# Reading a Nanobody Interface, Mutation by Mutation

Our target is a tautomerase cis-CaaD-like domain-containing protein from the Terrabacteria group. The site is a helical surface offering hydrophobic side chains alongside charged and polar ones.

Target sequence: MPLYTCITQEGTLSTEQRAFIATEITRIHTTYTGAPASFVRVIFETVAPESIFASGRPAVNAFILGIIRAGRSTEVRAQLQNDLWTMYKNVTGLTDEQLFLAVIEVPASNAMELGAILPEPGHEADWFTSHGLTNQ

Starting nanobody, 114 residues: QVQLVESGGGLVQAGGSLRLSCAASGSDISTYAMGWYRQAPGKQRELVAAIASSELTFYADSVKGRFTLSRDNAKNTVYLQMNSLKPEDTAVYYCNVLDKKGYWGQGTQVTVSS

In silico complex, binder last:
């Protein structure tokens, strides 16, 4: 973990755009959090074009929902969110009115990787060693 | 703060080639995603090509197969090789970072005559 879910209407992202966005989400997350890149997962979900409303009207919108481990400062979360927002807009051409981004924090003890309960942020190296795991 | 200077534009006949350069200073761009944009008169600025730090690229459909984006991290520079140029490619071309709020420079004018 983290897990980033990118929700879009069908046909709005190309295969190449999805690959680029996933690569950039991974880099941006690891840059600000120091988490292993191997923990970062990105899912692209599509909905029918008529399934999104904004201000009570049909709209073209996109959503980035991130689940991350708790324990990082407000400043780190702001930097993470700002870079994700800017990158996504620049790749897609969407406006500020067409994007929603949220980061949801969970305690590390409420998540698992590689069959083990996750460590607090910054303790990943010791966690790999103590569980007999390798960071890919 | 990253400072970006575009160069390499000019007047060229249809079917010709140009190579644009985006020289960066003030920060190392090797870890950033970079993009080339263009703005034709009376039109909105549009992204035409992007390159991730991993070298993964994508291109707008209108330029795919004709334009090639590359990065030289040793020179802190990004290049756009534009081949098989068309009059529709006439625009001011800008580079910028994709994951940071950037400032638009003057750009470099590309004019393709028939």
């Amino acid at each position: 973990m983290p897990l980033y879910t990118c929700i879009t209407q069908e046909g709005t992202l190309s295969t190449e755009q999805r690959a680029f966005i996933a690569t950039e989400i991974t880099r941006i997350h690891t840059t600000y959090t120091g988490a292993p890149a191997s923990f970062v997962r990105v899912i692209f979900e599509t909905v029918a074009p008529e399934s999104i409303f904004a201000s009570g009207r049909p709209a073209v919108n996109a959503f980035i929902l991130g689940i991350i481990r708790a324990g990082r400062s407000t400043e780190v979360r702001a930097q993470l969110q700002n870079d994700l927002w800017t990158m996504y807009k620049n790749v897609t051409g969407l406006t500020d009115e067409q994007l929603f981004l949220a980061v949801i924090e969970v305690p590390a003890s409420n998540a698992m990787e590689l069959g083990a309960i996750l460590p607090e942020p910054g303790h990943e190296a010791d966690w790999f060693t103590s569980h007999g795991l390798t960071n890919q | 703060q990253v400072q970006l200077v575009e160069s390499g534009g000019g007047l060229v006949q249809a079917g010709g080639s140009l190579r644009l350069s985006c020289a960066a200073s003030g920060s190392d761009i090797s870890t950033y995603a970079m993009g080339w944009y263009r703005q034709a008169p009376g039109k909105q600025r549009e992204l035409v090509a992007a390159i991730a730090s991993s070298e993964l690229t994508f291109y707008a459909d209108s330029v795919k197969g004709r334009f090639t984006l590359s990065r030289d991290n040793a020179k802190n520079t990004v290049y756009l090789q534009m081949n098989s140029l068309k009059p529709e490619d006439t625009a001011v071309y800008y580079c910028n970072v994709l994951d940071k709020k950037g400032y638009w420079g003057q750009g470099t004018q590309v004019t393709v005559s028939s």

Numbering runs sequentially along each chain, without an antibody scheme. The structures and binding effects we discuss are model predictions, and experiments might show otherwise.

At the start, the binder's CDR2 meets target Phe20, while CDR3 reaches toward target Arg27, Asp83 and Asn90. Each trial mutates the working design, the best so far, and is compared with it.

## 1. D99E

We begin in CDR3, where binder Asp99 forms a salt bridge with target Arg27 and touches Met87, but lies near the negative charges of Glu24 and Asp83. With D99E, predicted affinity is essentially unchanged, so Asp99 stays. Glutamate keeps the bridge, touches Asp83 and remains close to Glu24. Extra length probably leaves the balance of attraction and repulsion much as it was.

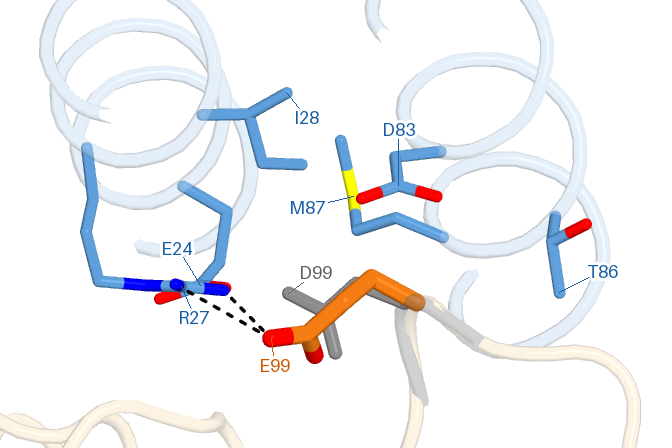
D99E near target Glu24, Arg27 and Asp83, with the old side chain gray, the new one orange and target residues blue. Throughout, dashed lines are the polar contacts of just the one model drawn; the discussion ignores those that don't recur across predictions.

## 2. L98F

Next door, binder Leu98 rests against target Phe20 and Asn90, and its backbone hydrogen-bonds to Met87 and Asn90. After L98F the modelled interaction gets stronger, and this becomes the working design. The ring touches Phe20, Met87, Asn90 and Val91. That wider hydrophobic coverage may outweigh losing the Met87 hydrogen bond, binder Leu56's contact with Phe20, and binder Lys64's salt bridge to Glu16.

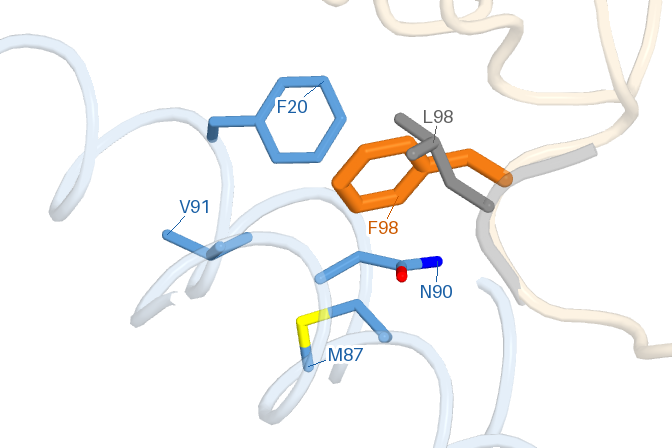
L98F with target Phe20, Met87, Asn90 and Val91.

## 3. F58L, F98L and D99S

In CDR2, binder Phe58 covers target Glu16, Gln17, Phe20 and Val91. Phe98 has the contacts we just saw, and Asp99 still bridges to Arg27 between acidic neighbors. Predicted affinity is higher with F58L, F98L and D99S together, and all three carry forward.

Both leucines give up Val91 but keep Phe20, and Leu98 also releases Met87. Ser99 hydrogen-bonds to Arg27 and touches Asp83, while binder Tyr37 and Leu56 gain contacts with Asn90 and Phe20, respectively. Relief of charge repulsion is a plausible explanation, though we cannot credit any one mutation.

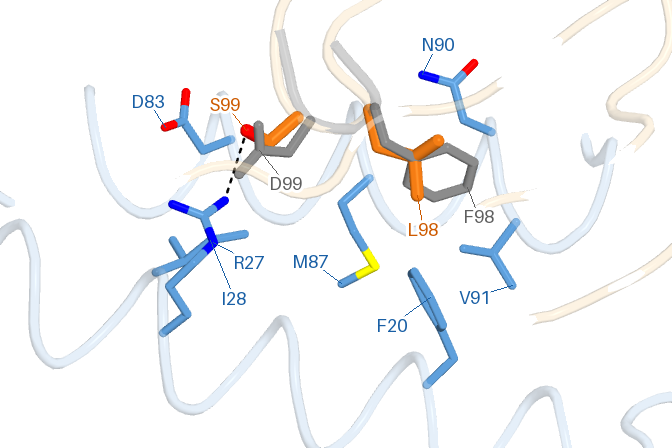
D99S and F98L with target Phe20, Arg27, Asp83, Met87 and Asn90.

## 4. Y32D, S54T and S99Y

The binder's Tyr32, in CDR1, only grazes target Arg27, and Ser54, in CDR2, grazes Thr23. Ser99 holds its hydrogen bond to Arg27. By the model, the variant with Y32D, S54T and S99Y is far less likely to bind, so we drop it.

Asp32 finds no stable partner, Thr54 leans on Thr23, and binder Ala33 loses Phe20. Tyr99 lies against Arg27 and Asp83 without the hydrogen bond, which may account for part of the loss.

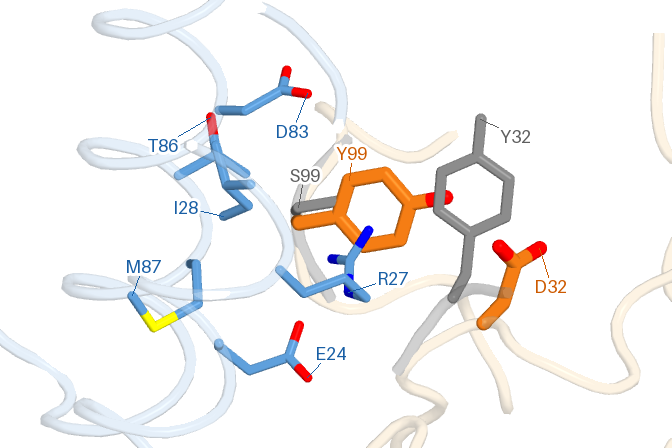
S99Y and Y32D with target Glu24, Arg27 and Asp83.

## 5. T57Y

Binder Thr57, in CDR2, just brushes target Phe20. T57Y makes the modelled interaction weaker, and we keep threonine. Tyrosine brushes Phe20 just as lightly, so the contacts do not explain the decline.

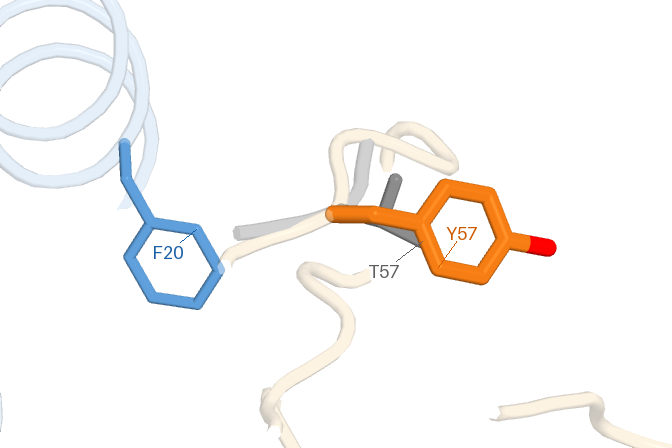
T57Y beside target Phe20.

## 6. A50V, I51M and K100Y

In CDR2, binder Ala50 sits against target Phe20, which Ile51 hardly reaches. In CDR3, Lys100 hydrogen-bonds to the target's Tyr32 and forms a salt bridge with Asp83. Combining A50V, I51M and K100Y leaves predicted affinity much lower, and none is kept.

The CDR2 pair touch what they did before. Tyr100 meets Asn82 and bonds to Asp83 through the backbone, but the salt bridge and the bond to target Tyr32 are gone. Binder Tyr37 and Leu98 lose their hydrogen bonds to Asn90, and Ala33 loses Phe20. Removing lysine's positive charge may contribute.

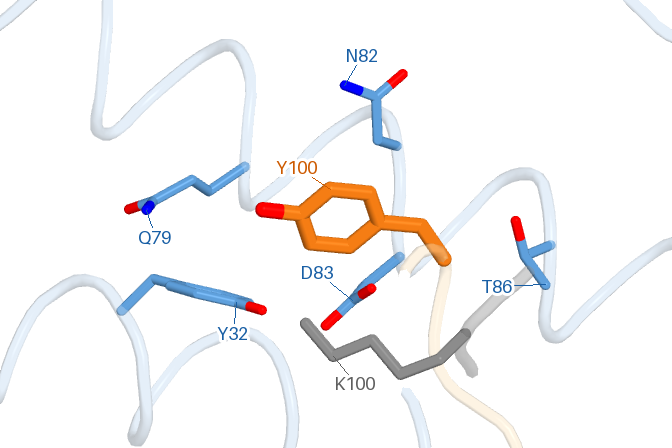
K100Y with target Tyr32, Asn82 and Asp83.

## 7. T31R, Y32D and L58Q

Binder Thr31 and Tyr32 skim target Arg27, while Leu58 spans Glu16, Gln17 and Phe20. With T31R, Y32D and L58Q, the modelled interaction gets much weaker, and the working design stands. Arg31 makes a backbone hydrogen bond to Arg27, and Asp32 stays marginal. Gln58 retains only Phe20, hinting that a polar side chain suits this spot poorly, though the other mutations could matter.

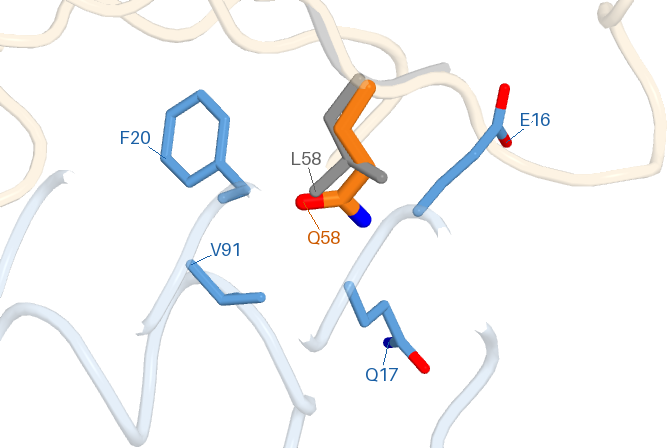
L58Q with target Glu16, Gln17 and Phe20.

## 8. S99Y

Now we take S99Y alone, replacing the binder serine that bonds to target Arg27 and touches Asp83. Predicted affinity is far lower, so serine stays. Tyrosine contacts Asp83 and Met87 but loses Arg27. The bulky ring probably cannot place its hydroxyl where serine does, and it could by itself explain trial 4.

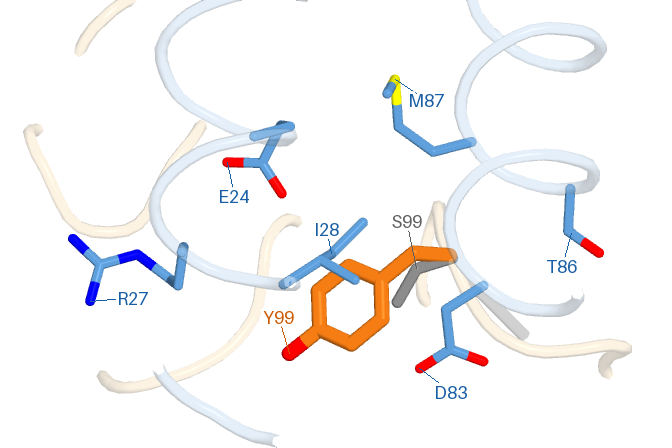
S99Y with target Arg27, Asp83 and Met87.

## 9. S54Q, L98V and S99K

Binder Ser54 lightly touches target Thr23, Leu98 meets Phe20 and Asn90, and Ser99 bonds to Arg27. S54Q, L98V and S99K give a design the model finds much less likely to bind, and we set it aside.

Gln54 has no lasting contact, while Val98 touches Phe20 and Met87. Lys99 reaches Ile28, bonds to target Tyr32 and bridges to Asp83, and binder Lys101 gains Thr86. Even so, the Arg27 bond is lost, and a positive charge near that arginine may be costly.

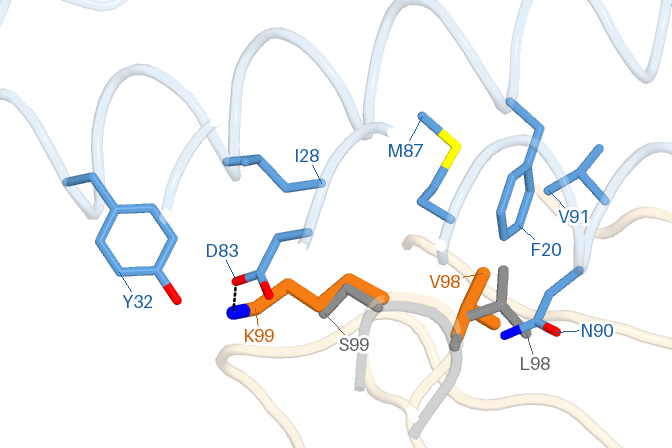
S99K and L98V with target Phe20, Tyr32, Asp83 and Met87.

## 10. L56Y, T57I and L58M

Along CDR2, binder Leu56 covers target Ala19 and Phe20, Thr57 brushes Phe20, and Leu58 spans Glu16, Gln17 and Phe20. The modelled interaction gets far weaker with L56Y, T57I and L58M, so all are discarded.

Tyr56 keeps leucine's partners, Ile57 loses touch, and Met58 trades Glu16 for Val91, while binder Lys64 regains its bridge to Glu16. These contacts offer no clear reason for so large a drop.

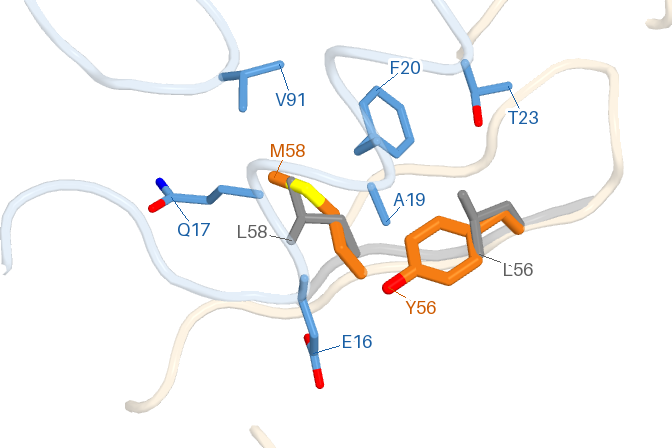
L58M and L56Y with target Gln17, Ala19, Phe20 and Val91.

## 11. L98V

We return to binder Leu98, which touches target Phe20 and bonds through its backbone to Asn90. L98V leaves predicted affinity about level, and leucine is retained. Valine keeps that bond and touches Met87 instead of Phe20, while binder Tyr37 loses its Asn90 bond and Leu56 its Phe20 contact. This tolerance suggests that trial 9 suffered mainly from its other mutations.

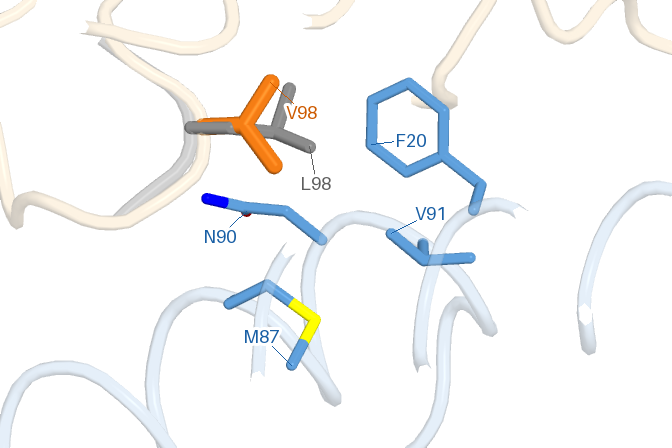
L98V with target Phe20, Met87 and Asn90.

## 12. L58D

Binder Leu58 lies across target Glu16, Gln17 and Phe20. By the model, L58D is far less likely to bind, and leucine remains. Aspartate keeps Gln17 and Phe20 but loses Glu16. A carboxylate is probably expensive to bury against an aromatic ring, especially with a glutamate nearby.

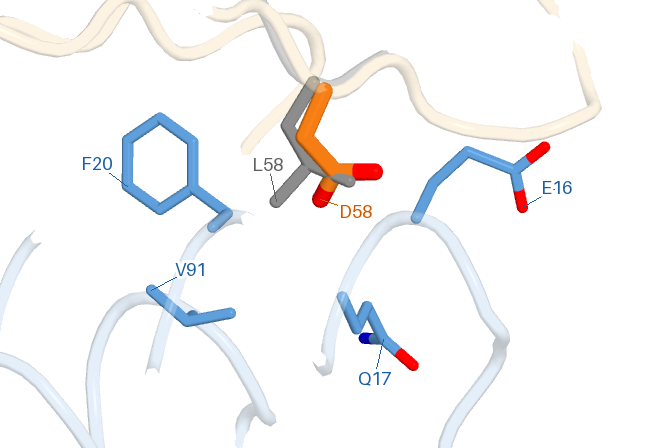
L58D with target Glu16, Gln17 and Phe20.

## 13. Y32G, T57I and L58A

Binder Tyr32 and Thr57 make glancing contacts with target Arg27 and Phe20, respectively, and Leu58 covers Glu16, Gln17 and Phe20. Together, Y32G, T57I and L58A bring much lower predicted affinity and are not adopted.

Gly32 remains marginal, Ile57 loses contact, and Ala58 gives up Gln17, although binder Lys64 bridges to Glu16. Alanine may fill too little space, or glycine may loosen CDR1.

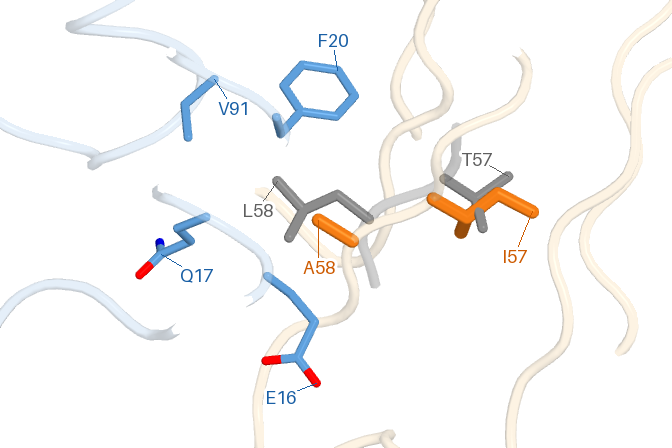
L58A and T57I with target Glu16, Gln17 and Phe20.

## 14. S53M, T57I and K100R

In CDR2, binder Ser53 grazes target Arg27 and Thr57 grazes Phe20, while Lys100 holds the target's Tyr32 and Asp83. S53M, T57I and K100R make the modelled interaction much weaker, so we keep the working design.

Met53 settles against Arg27, Ile57 loses contact, and binder Ala33 leaves Phe20. Arg100 loses both of lysine's partners and merely skims Thr86. Charge alone may be insufficient here, though T57I clouds the comparison.

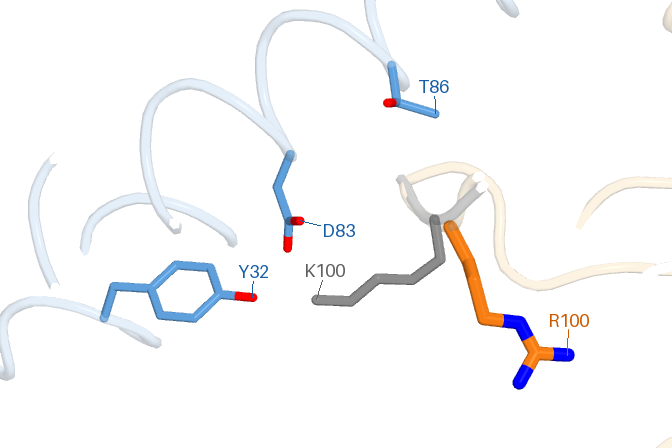
K100R with target Tyr32, Asp83 and Thr86.

## 15. A52T, T57Y and V97S

In CDR2, binder Ala52 rests on target Phe20 and Thr57 brushes it, while Val97, in CDR3, has no stable target contact. Predicted affinity is lower with A52T, T57Y and V97S, and they are left behind.

Thr52 adds Thr23 and Glu24, Tyr57 stays peripheral, Ser97 grazes Asn90, and binder Leu98 regains its backbone bond to Met87. The contacts do not account for the decline, but T57Y was unfavorable alone and may be responsible.

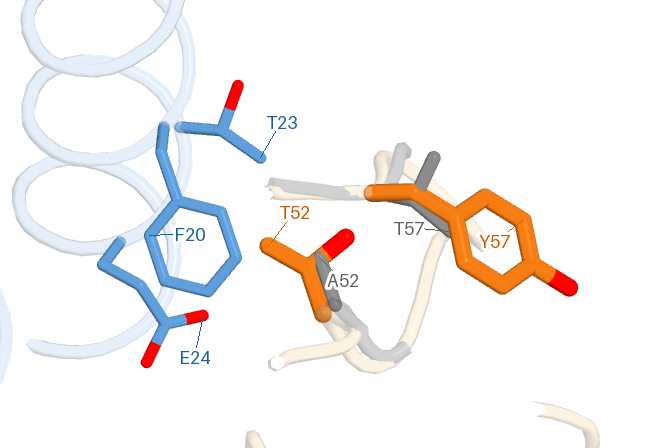
A52T and T57Y with target Phe20, Thr23 and Glu24.

## What this target wants

The best design comes from trial 3 and differs from the start only by F58L and D99S. Its predicted affinity is far higher than the starting nanobody's, and the model is confident in its interface.

Final sequence: QVQLVESGGGLVQAGGSLRLSCAASGSDISTYAMGWYRQAPGKQRELVAAIASSELTLYADSVKGRFTLSRDNAKNTVYLQMNSLKPEDTAVYYCNVLSKKGYWGQGTQVTVSS

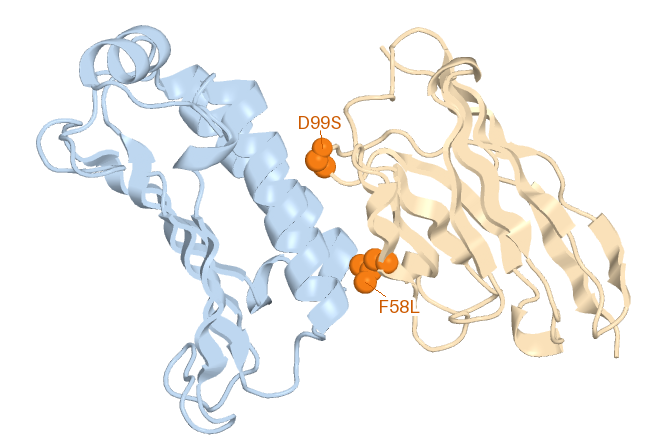
The final complex, with the target pale blue, the binder pale orange and side chains that differ from the start as orange spheres.

The predictions favor a hydrophobic cradle around target Phe20, built from binder Ala33, Ala50, Ala52, Leu56, Leu58 and Leu98. Position 58 does best with leucine, and poorly with aspartate. Position 98 accepts leucine, valine or phenylalanine, each keeping the backbone bond to target Asn90, which framework Tyr37 also holds in the final design.

On the polar side, they favor a small, neutral hydrogen-bonding residue at binder position 99 for target Arg27, and lysine at 100 for target Tyr32 and Asp83. They discourage tyrosine at 57 or 99. Every variant replacing binder Thr57, Tyr32 or Lys100 fares worse, though the latter two change only in combinations. Finally, added contacts do not by themselves raise predicted affinity, so the predictions favor preserving the fit around target Phe20, Arg27 and Asp83.